# Reading an antibody interface with Cupin

The antibody Fv studied here covers a patch of Cupin, from Pseudomonadota, where a loop rich in proline and glycine lies beside short stretches of strand and loops bearing acidic residues. All structures and all shifts in binding come from computation, and none has been checked by experiment.

Target sequence: MRKSIRSRTFLTGAAALTLLVTTSSPVLADDGAAVEVLRTEELPGIPGKEAVMLTVTYPPGGSSMPHRHDAHVFVYVLEGSVVMQVDGEEPVTLRRGQTFHEKPSDVHRRSANASGTEPAKFLVFIVKDKGAPVSRPAE

Starting design: VH: QVQLQESGPGLVKPSQTLSLTCSFSGFSLDYFNVAVGWIRQPSGKGLEWLAYIFYDDEKRYNPSLKSRLTISKDTSKNQVSLKITSVTAADTAVYFCARGDRARIGYWGQGTLVTVSS VL: DIQMTQSTSSLSASVGDRVTITCRASQRINKNVAWYQQKPGKAVKLLIYYTSWLRSGVPSRFSGSGSGTDYTLTISSLQQEDFATYFCQQSHTETLTFGQGTKLEIK

The two are predicted to dock like this:
């Protein structure tokens, strides 16, 4: 996947060529999700918080383990369709152009490609505590 | 760590029923999209998928063997079982338990040899 | 059932070689191909799925390509640990089927 990966984490001013656009893998990426961080910004008007924009691509049949973000998370589906469910709520199937929101207290019970034969991709926008991981296991 | 371990009889007589059990750890069959199933390999030959059982109890069978196969799960014990009826020498193989999803087979056990002989 | 054919049952190669293993499906399978590595005494390992997606932890010298009915696994610079049998597998239908395998042997 070489898309446009660039990683400004590569350091303004560093001599080291951390060439790697490495996407940090949340716990959910183990089973074939590809995560690409597009932008991370501190939010001066909101002390202690930062915002992250990233994309997740699921291969056919791909899914994530139950997880939590401890953050406000907004999803926008770019390609294909995904099933999203937080604990205590019904699962929903989202198609291109549809959105989803997770509150800081939510456990994301199900996140999966709705297709066994086509990939799916979605944009994620997260407002979280500075330095906190993007996600962690639900337990 | 995902681990799967096969348990079987080693030797089975022709016409009997072969019973295999897979015990697994590091995941639950309640996880969304997860399947556990069986693949076999006769000595020196290729791989043949036999059956899958999914988290929601959906079962899929190799159509050429379907009339002889029964797959079941016990989620509380983290076990999946396979029965093959009316075995012949053609059923002699290494039997692998595996975890996958609808597209791929990500985790495999070490396999257990079953020999069908008089 | 969809038949998967690996026309070459055995290949000989040397460390450092570029090796290509092919797999043909009896009908179009929309890139729903996975590749596996099997060594004696070891668990079977998934290398690649959906034609070209590399499983986490698999070395980048492995790559996959193809479309329609024709698919390939490529090892760009063969290492000693890569001598093994390689299988393709389709998931386009509910019945998963494997190629017969290609054994990669040291020359």
């Amino acid at each position: 996947m070489r898309k446009s990966i660039r990683s400004r984490t590569f350091l303004t001013g560093a001599a080291a060529l951390t060439l790697l656009v490495t996407t940090s893998s949340p716990v959910l990426a183990d089973d074939g999700a590809a995560v690409e961080v597009l932008r991370t910004e501190e939010l001066p008007g909101i002390p202690g918080k930062e915002a992250v924009m990233l994309t997740v691509t699921y291969p056919p049949g791909g899914s994530s383990m139950p997880h939590r973000h401890d953050a406000h998370v907004f999803v926008y589906v770019l390609e294909g369709s995904v099933v999203m469910q937080v604990d205590g709520e019904e699962p929903v199937t989202l198609r291109r152009g549809q959105t989803f929101h997770e509150k800081p207290s939510d456990v994301h019970r199900r996140s999966a490609n709705a297709s066994g034969t086509e990939p799916a991709k979605f944009l994620v926008f997260i407002v979280k505590d500075k330095g906190a991981p993007v996600s962690r296991p639900a337990e | 760590q995902v681990q799967l371990q096969e348990s079987g009889p080693g030797l089975v007589k022709p016409s009997q029923t072969l019973s295999l059990t897979c015990s697994f750890s590091g995941f639950s069959l309640d996880y969304f999209n997860v399947a556990v199933g069986w693949i076999r390999q006769p000595s020196g030959k290729g791989l043949e998928w036999l059956a899958y059982i999914f988290y929601d109890d959906e079962k899929r069978y190799n159509p050429s063997l379907k009339s002889r196969l029964t797959i079941s799960k016990d989620t509380s014990k983290n076990q999946v079982s396979l029965k093959i009826t009316s075995v012949t020498a053609a059923d002699t193989a290494v039997y692998f338990c595996a975890r996958g999803d609808r597209a791929r087979i990500g985790y495999w056990g070490q396999g257990t040899l079953v020999t069908v002989s008089s | 059932d969809i038949q998967m054919t690996q026309s070459t049952s055995s290949l000989s190669a040397s460390v450092g070689d570029r090796v290509t293993i092919t797999c043909r499906a009896s009908q179009r399978i929309n890139k729903n191909v996975a590749w596996y590595q099997q060594k004696p005494g070891k668990a079977v390992k998934l290398l690649i799925y959906y034609t070209s997606w590399l499983r986490s932890g698999v070395p980048s010298r492995f790559s996959g390509s193809g479309s329609g009915t024709d698919y390939t696994l490529t090892i760009s610079s063969l290492q000693q640990e890569d001598f093994a049998t390689y299988f393709c597998q389709q998931s386009h239908t509910e019945t998963l089927t494997f190629g017969q395998g290609t054994k990669l042997e040291i020359k």

Binder residues carry H: for the heavy chain or L: for the light chain, while target residues have no prefix. Numbering is sequential along each chain. Each round edits the running best, initially the starting design.

## The aromatic contacts and heavy-chain loops

Round 1. How does H:Phe32→Tyr / L:Tyr50→Gln fare?

Prediction: The pair ranks worse. H:Phe32 originally rests against Arg110 and Ala112, and L:Tyr50 against Pro60 and Pro119. Aromatic rings suit proline surfaces, so losing one may hurt, but the variant has no reliable structure and neither edit is isolated.

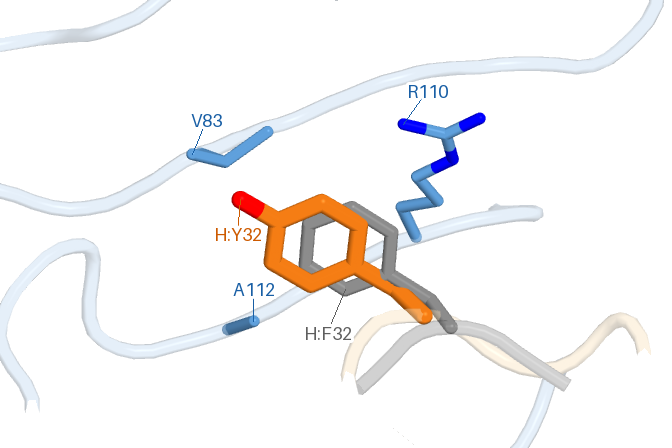
H:Phe32→Tyr near Val83, Arg110 and Ala112, with the old side chain gray, the new one orange and target residues blue. Each close-up shows one of several predicted models, with close polar atoms joined by dashes; the description keeps to bonds found in a majority of the models.

Round 2. What follows from H:Arg104→Lys?

Prediction: Computed binding goes down. This CDR-H3 arginine lies against Asp31. Lysine cannot be placed with confidence, but it keeps the charge, which suggests that arginine's reach or shape matters.

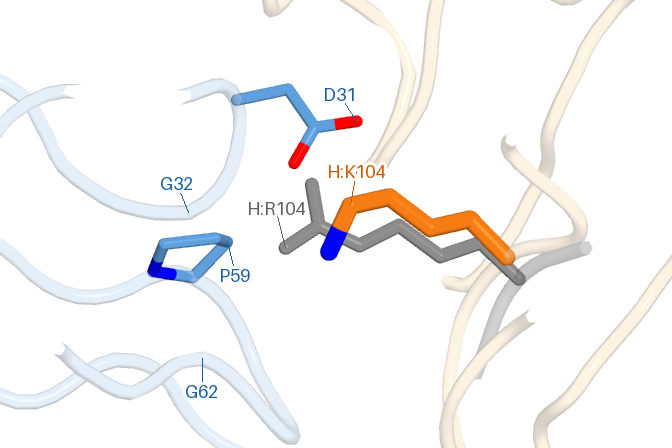
H:Arg104→Lys beside Asp31, Gly32 and Pro59.

Round 3. Does H:Arg99→Ile help or hurt?

Prediction: The calculation disfavors it. H:Arg99, in CDR-H3, has no lasting target contact and the variant's geometry is uncertain, so contacts do not explain the result.

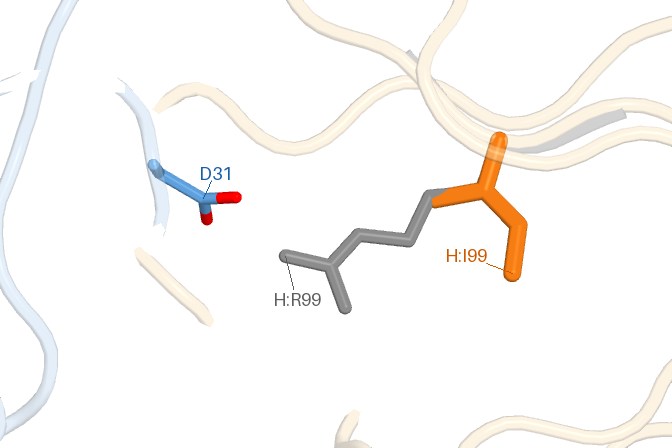
H:Arg99→Ile near Asp31, overlaid on the earlier pose.

Round 4. Where does H:Asn33→Gly rank?

Prediction: It ranks worse. This CDR-H1 asparagine only grazes Gly61, Gly62, Ser63, Ala112 and Asn113. Glycine removes its amide and may loosen the loop, though no dependable model shows this.

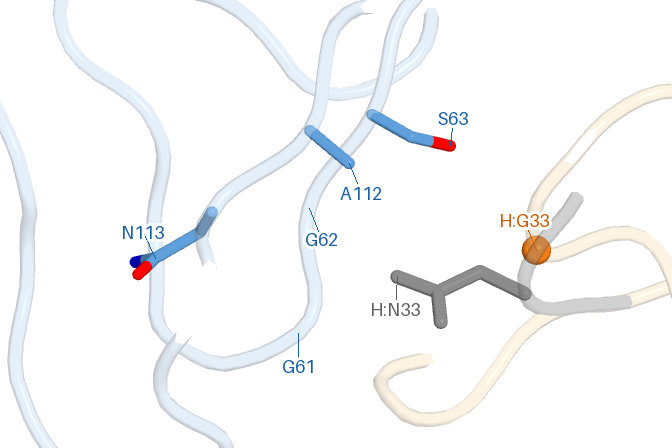
H:Asn33→Gly with Gly61, Gly62, Ser63 and Asn113.

Round 5. What does H:Ala103→Gln do?

Prediction: Predicted affinity falls. The small CDR-H3 alanine sits against Pro60. Glutamine's placement is unresolved, but a longer polar side chain may fit poorly there.

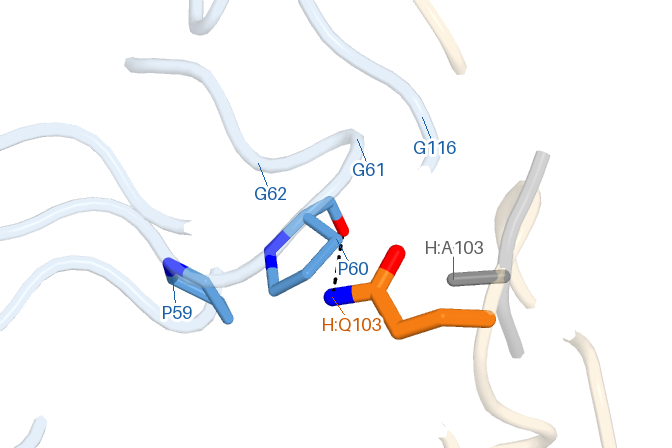
H:Ala103→Gln beside Pro59, Pro60 and Gly61.

Round 6. How does H:Gly106→His compare?

Prediction: It ranks better and becomes the running best. Glycine at this CDR-H3 position makes no steady contact, whereas histidine brushes Asp30. A polar ring may suit that acidic loop, although so faint a contact explains little.

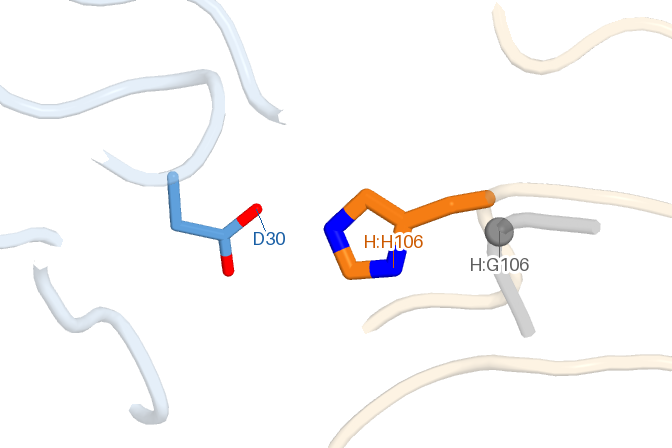
H:Gly106→His near Asp30.

## The light-chain loops and their neighbors

Round 7. What is the effect of L:Asn32→Ser?

Prediction: Computed binding goes down sharply. This CDR-L1 asparagine nestles against Thr117 and hydrogen-bonds to its backbone. Serine may be too short to do the same, though its position is uncertain.

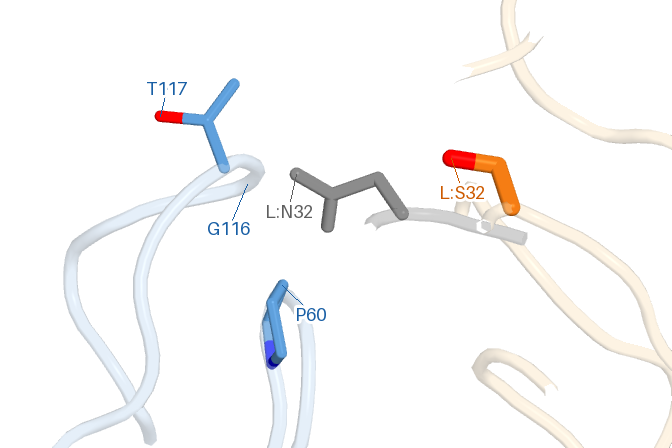
L:Asn32→Ser with Pro60, Gly116 and Thr117.

Round 8. What about L:Asn32→Trp / L:Arg55→His?

Prediction: The pair ranks far worse. It replaces both the amide that bonds to Thr117 and a CDR-L2 arginine that forms a salt bridge with Asp31. No trustworthy structure emerges, but bulky tryptophan and mostly neutral histidine seem poor substitutes.

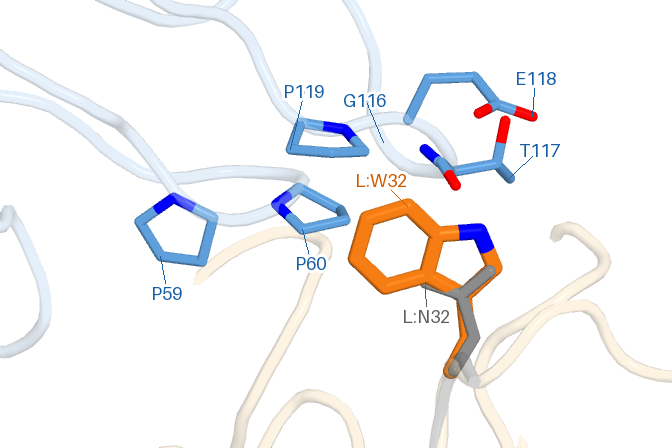
L:Asn32→Trp near Pro60, Thr117 and Glu118, overlaid on the earlier pose.

Round 9. How is H:Arg104→Asn / L:Tyr50→Met judged?

Prediction: It is strongly disfavored by the calculation. In the running best, H:Arg104 hydrogen-bonds to the Asp31 backbone and L:Tyr50, in CDR-L2, covers Pro60 and Pro119. The new contacts are unknown, and either edit could be responsible.

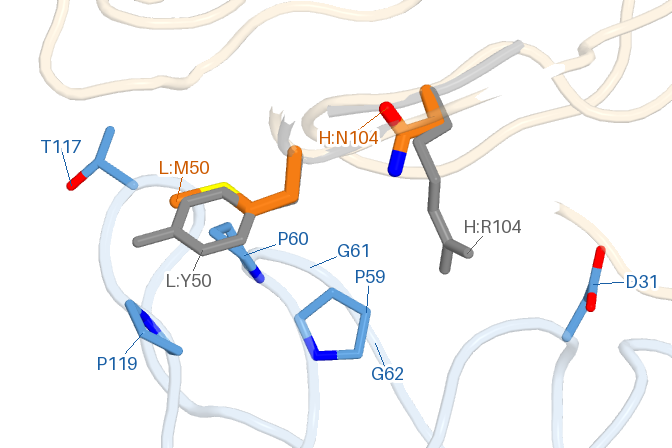
H:Arg104→Asn / L:Tyr50→Met near Asp31, Pro60 and Pro119, overlaid on the earlier pose.

Round 10. Where does L:Asn32→Ser / L:Tyr49→Thr land?

Prediction: Predicted affinity falls steeply. The original residues touch Thr117 and Pro59 respectively, and their replacements cannot be reliably located. The serine edit is very costly alone, so this says little about the framework position L:Tyr49.

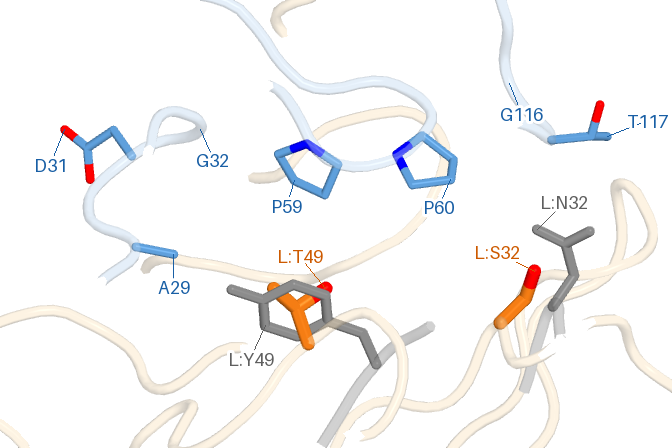
L:Asn32→Ser / L:Tyr49→Thr with Asp31, Pro59 and Thr117.

Round 11. Does L:Asn30→Val help or hurt?

Prediction: It ranks far worse. This CDR-L1 asparagine hydrogen-bonds to Glu118. Valine's side chain cannot, a plausible cause even without a settled model of the variant.

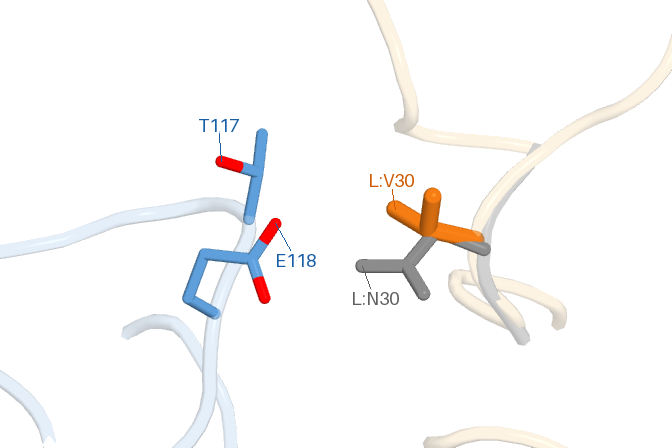
L:Asn30→Val near Thr117 and Glu118, overlaid on the earlier pose.

## The strand surface and the target's N-terminal loop

Round 12. What follows from H:Phe32→Ile / H:Arg99→Lys?

Prediction: Predicted affinity rises greatly, and both edits are carried forward. Isoleucine keeps phenylalanine's contacts with Val83, Arg110 and Ala112, and its backbone gains a hydrogen bond to Ser63. Neighboring H:Asn33 gains bonds to the Gly61 and Gly62 backbones, while H:Lys99, like the arginine, has no steady contact here. The smaller isoleucine may let CDR-H1 settle closer, but the credit cannot be divided.

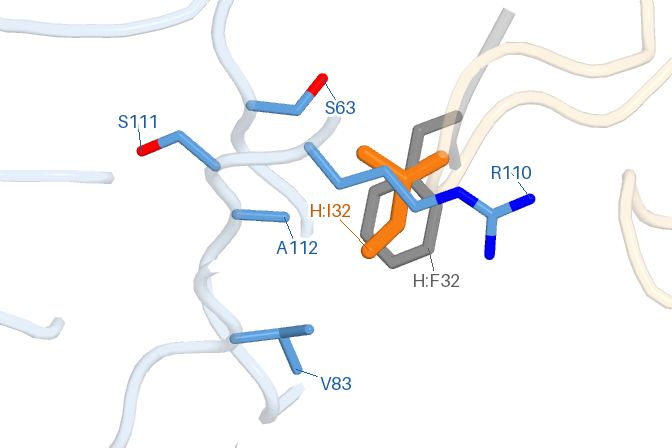
H:Phe32→Ile with Ser63, Val83, Arg110 and Ala112.

Round 13. How does H:Arg104→Thr / L:Ser52→Asp fare?

Prediction: Computed binding goes down. Threonine loses arginine's bond to the Asp31 backbone, and neither L:Ser52 nor L:Asp52 holds a target contact. L:Trp53 newly touches Ala33, apparently without compensating. The lost bond or the more negative charge could be at fault.

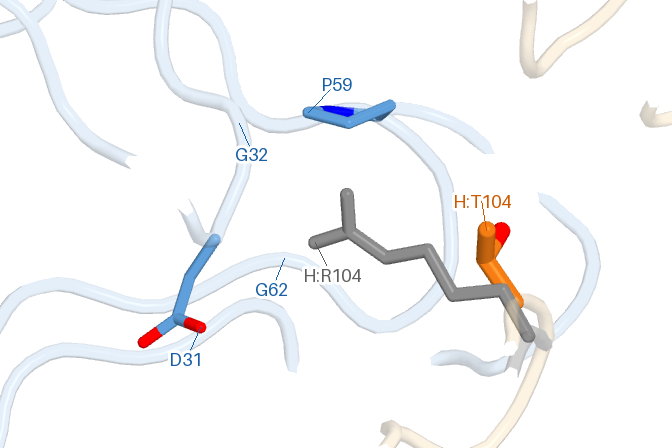
H:Arg104→Thr beside Asp31, Gly32 and Pro59.

Round 14. What does L:Tyr49→Pro do?

Prediction: The calculation favors it, and it joins the running best. Tyrosine leans on Pro59, whereas proline meets Leu28. H:Arg104 trades its Asp31 bond for contact with Pro59 and a bond to the Pro60 backbone, and L:Ser52 gains a hydrogen bond to Ser25. H:Ala103 loses contact with Pro60, as does L:Trp53 with Ala34. Removing the large ring seems to let the interface repack.

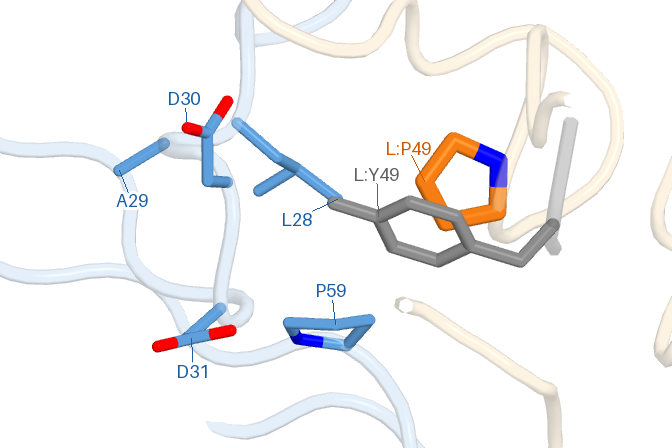
L:Tyr49→Pro with Leu28, Asp31 and Pro59.

## The glycine pair and the aspartate pair

Round 15. Where does H:Asn33→His rank?

Prediction: It ranks far worse. Asparagine hydrogen-bonds to the backbones of Gly61, Gly62 and Asn113, while histidine instead presses against Ser63, Arg110 and Ala112. H:Ile32 also loses its Ser63 bond and its contacts with Val83 and Ala112. The ring appears to disrupt a close fit, despite new contacts from L:Tyr50 to Pro59 and L:Trp53 to Tyr58.

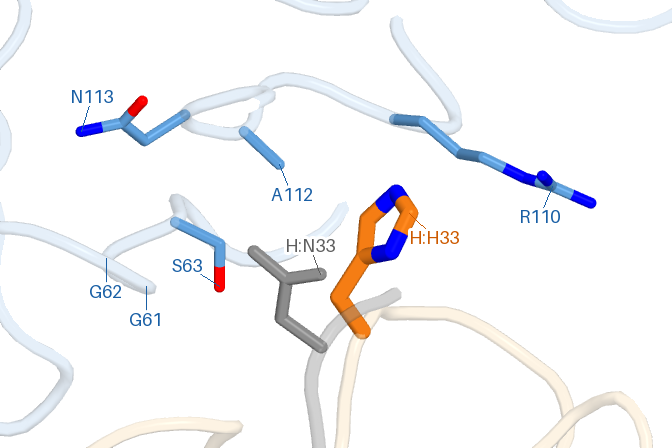
H:Asn33→His among Gly61, Gly62, Ser63, Arg110 and Asn113.

Round 16. What is the effect of H:His106→Lys?

Prediction: Predicted affinity falls. Histidine now rests against Asp31, but lysine merely skims Asp30, Asp31 and Gly32, and L:Arg55 loses a salt bridge with Asp30. Fit seems to matter more here than added positive charge.

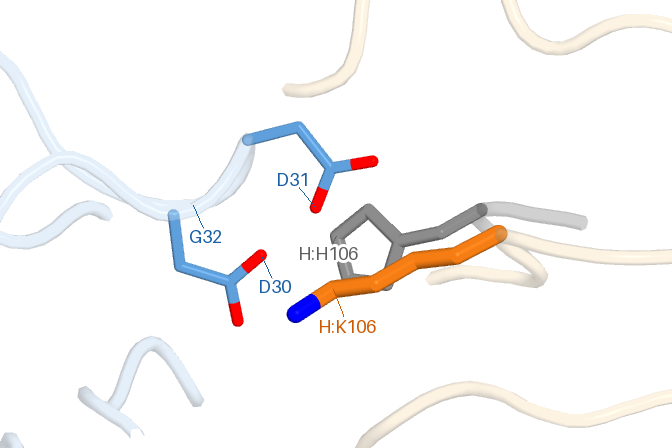
H:His106→Lys beside Asp30, Asp31 and Gly32.

## The whole interface

The best design comes from round 14 and carries H:Phe32→Ile / H:Arg99→Lys / H:Gly106→His / L:Tyr49→Pro. It ranks far better than the start, and its interface is modelled with confidence.

Final design: VH: QVQLQESGPGLVKPSQTLSLTCSFSGFSLDYINVAVGWIRQPSGKGLEWLAYIFYDDEKRYNPSLKSRLTISKDTSKNQVSLKITSVTAADTAVYFCAKGDRARIHYWGQGTLVTVSS VL: DIQMTQSTSSLSASVGDRVTITCRASQRINKNVAWYQQKPGKAVKLLIPYTSWLRSGVPSRFSGSGSGTDYTLTISSLQQEDFATYFCQQSHTETLTFGQGTKLEIK

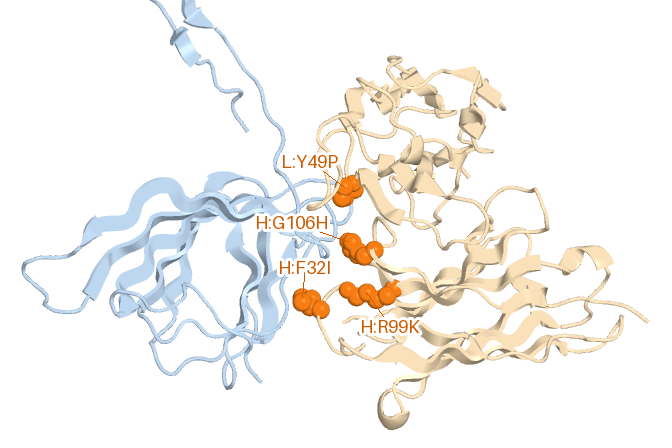
The final complex, with the target pale blue, the binder pale orange and side chains that differ from the start as orange spheres.

On the heavy chain, the predictions favor branched, hydrophobic H:Ile32 against the strands, tested only together with H:Lys99, which forms a salt bridge with Asp31 in the final model. They also favor the long H:Arg104 beside Pro59 and Pro60, and the H:His106 ring against Asp31.

On the light chain, they favor compact L:Pro49 against Leu28. The final model places aromatic L:Tyr50 and L:Trp53 over target prolines and positive L:Arg55 at Asp30, though no single edit tests these.

Above all, the predictions favor keeping the hydrogen-bonding amides of H:Asn33, L:Asn30 and L:Asn32, where single edits can bring large losses. They argue against glutamine in place of H:Ala103, isoleucine at H:99, and assuming that any positive side chain will suit the acidic loop.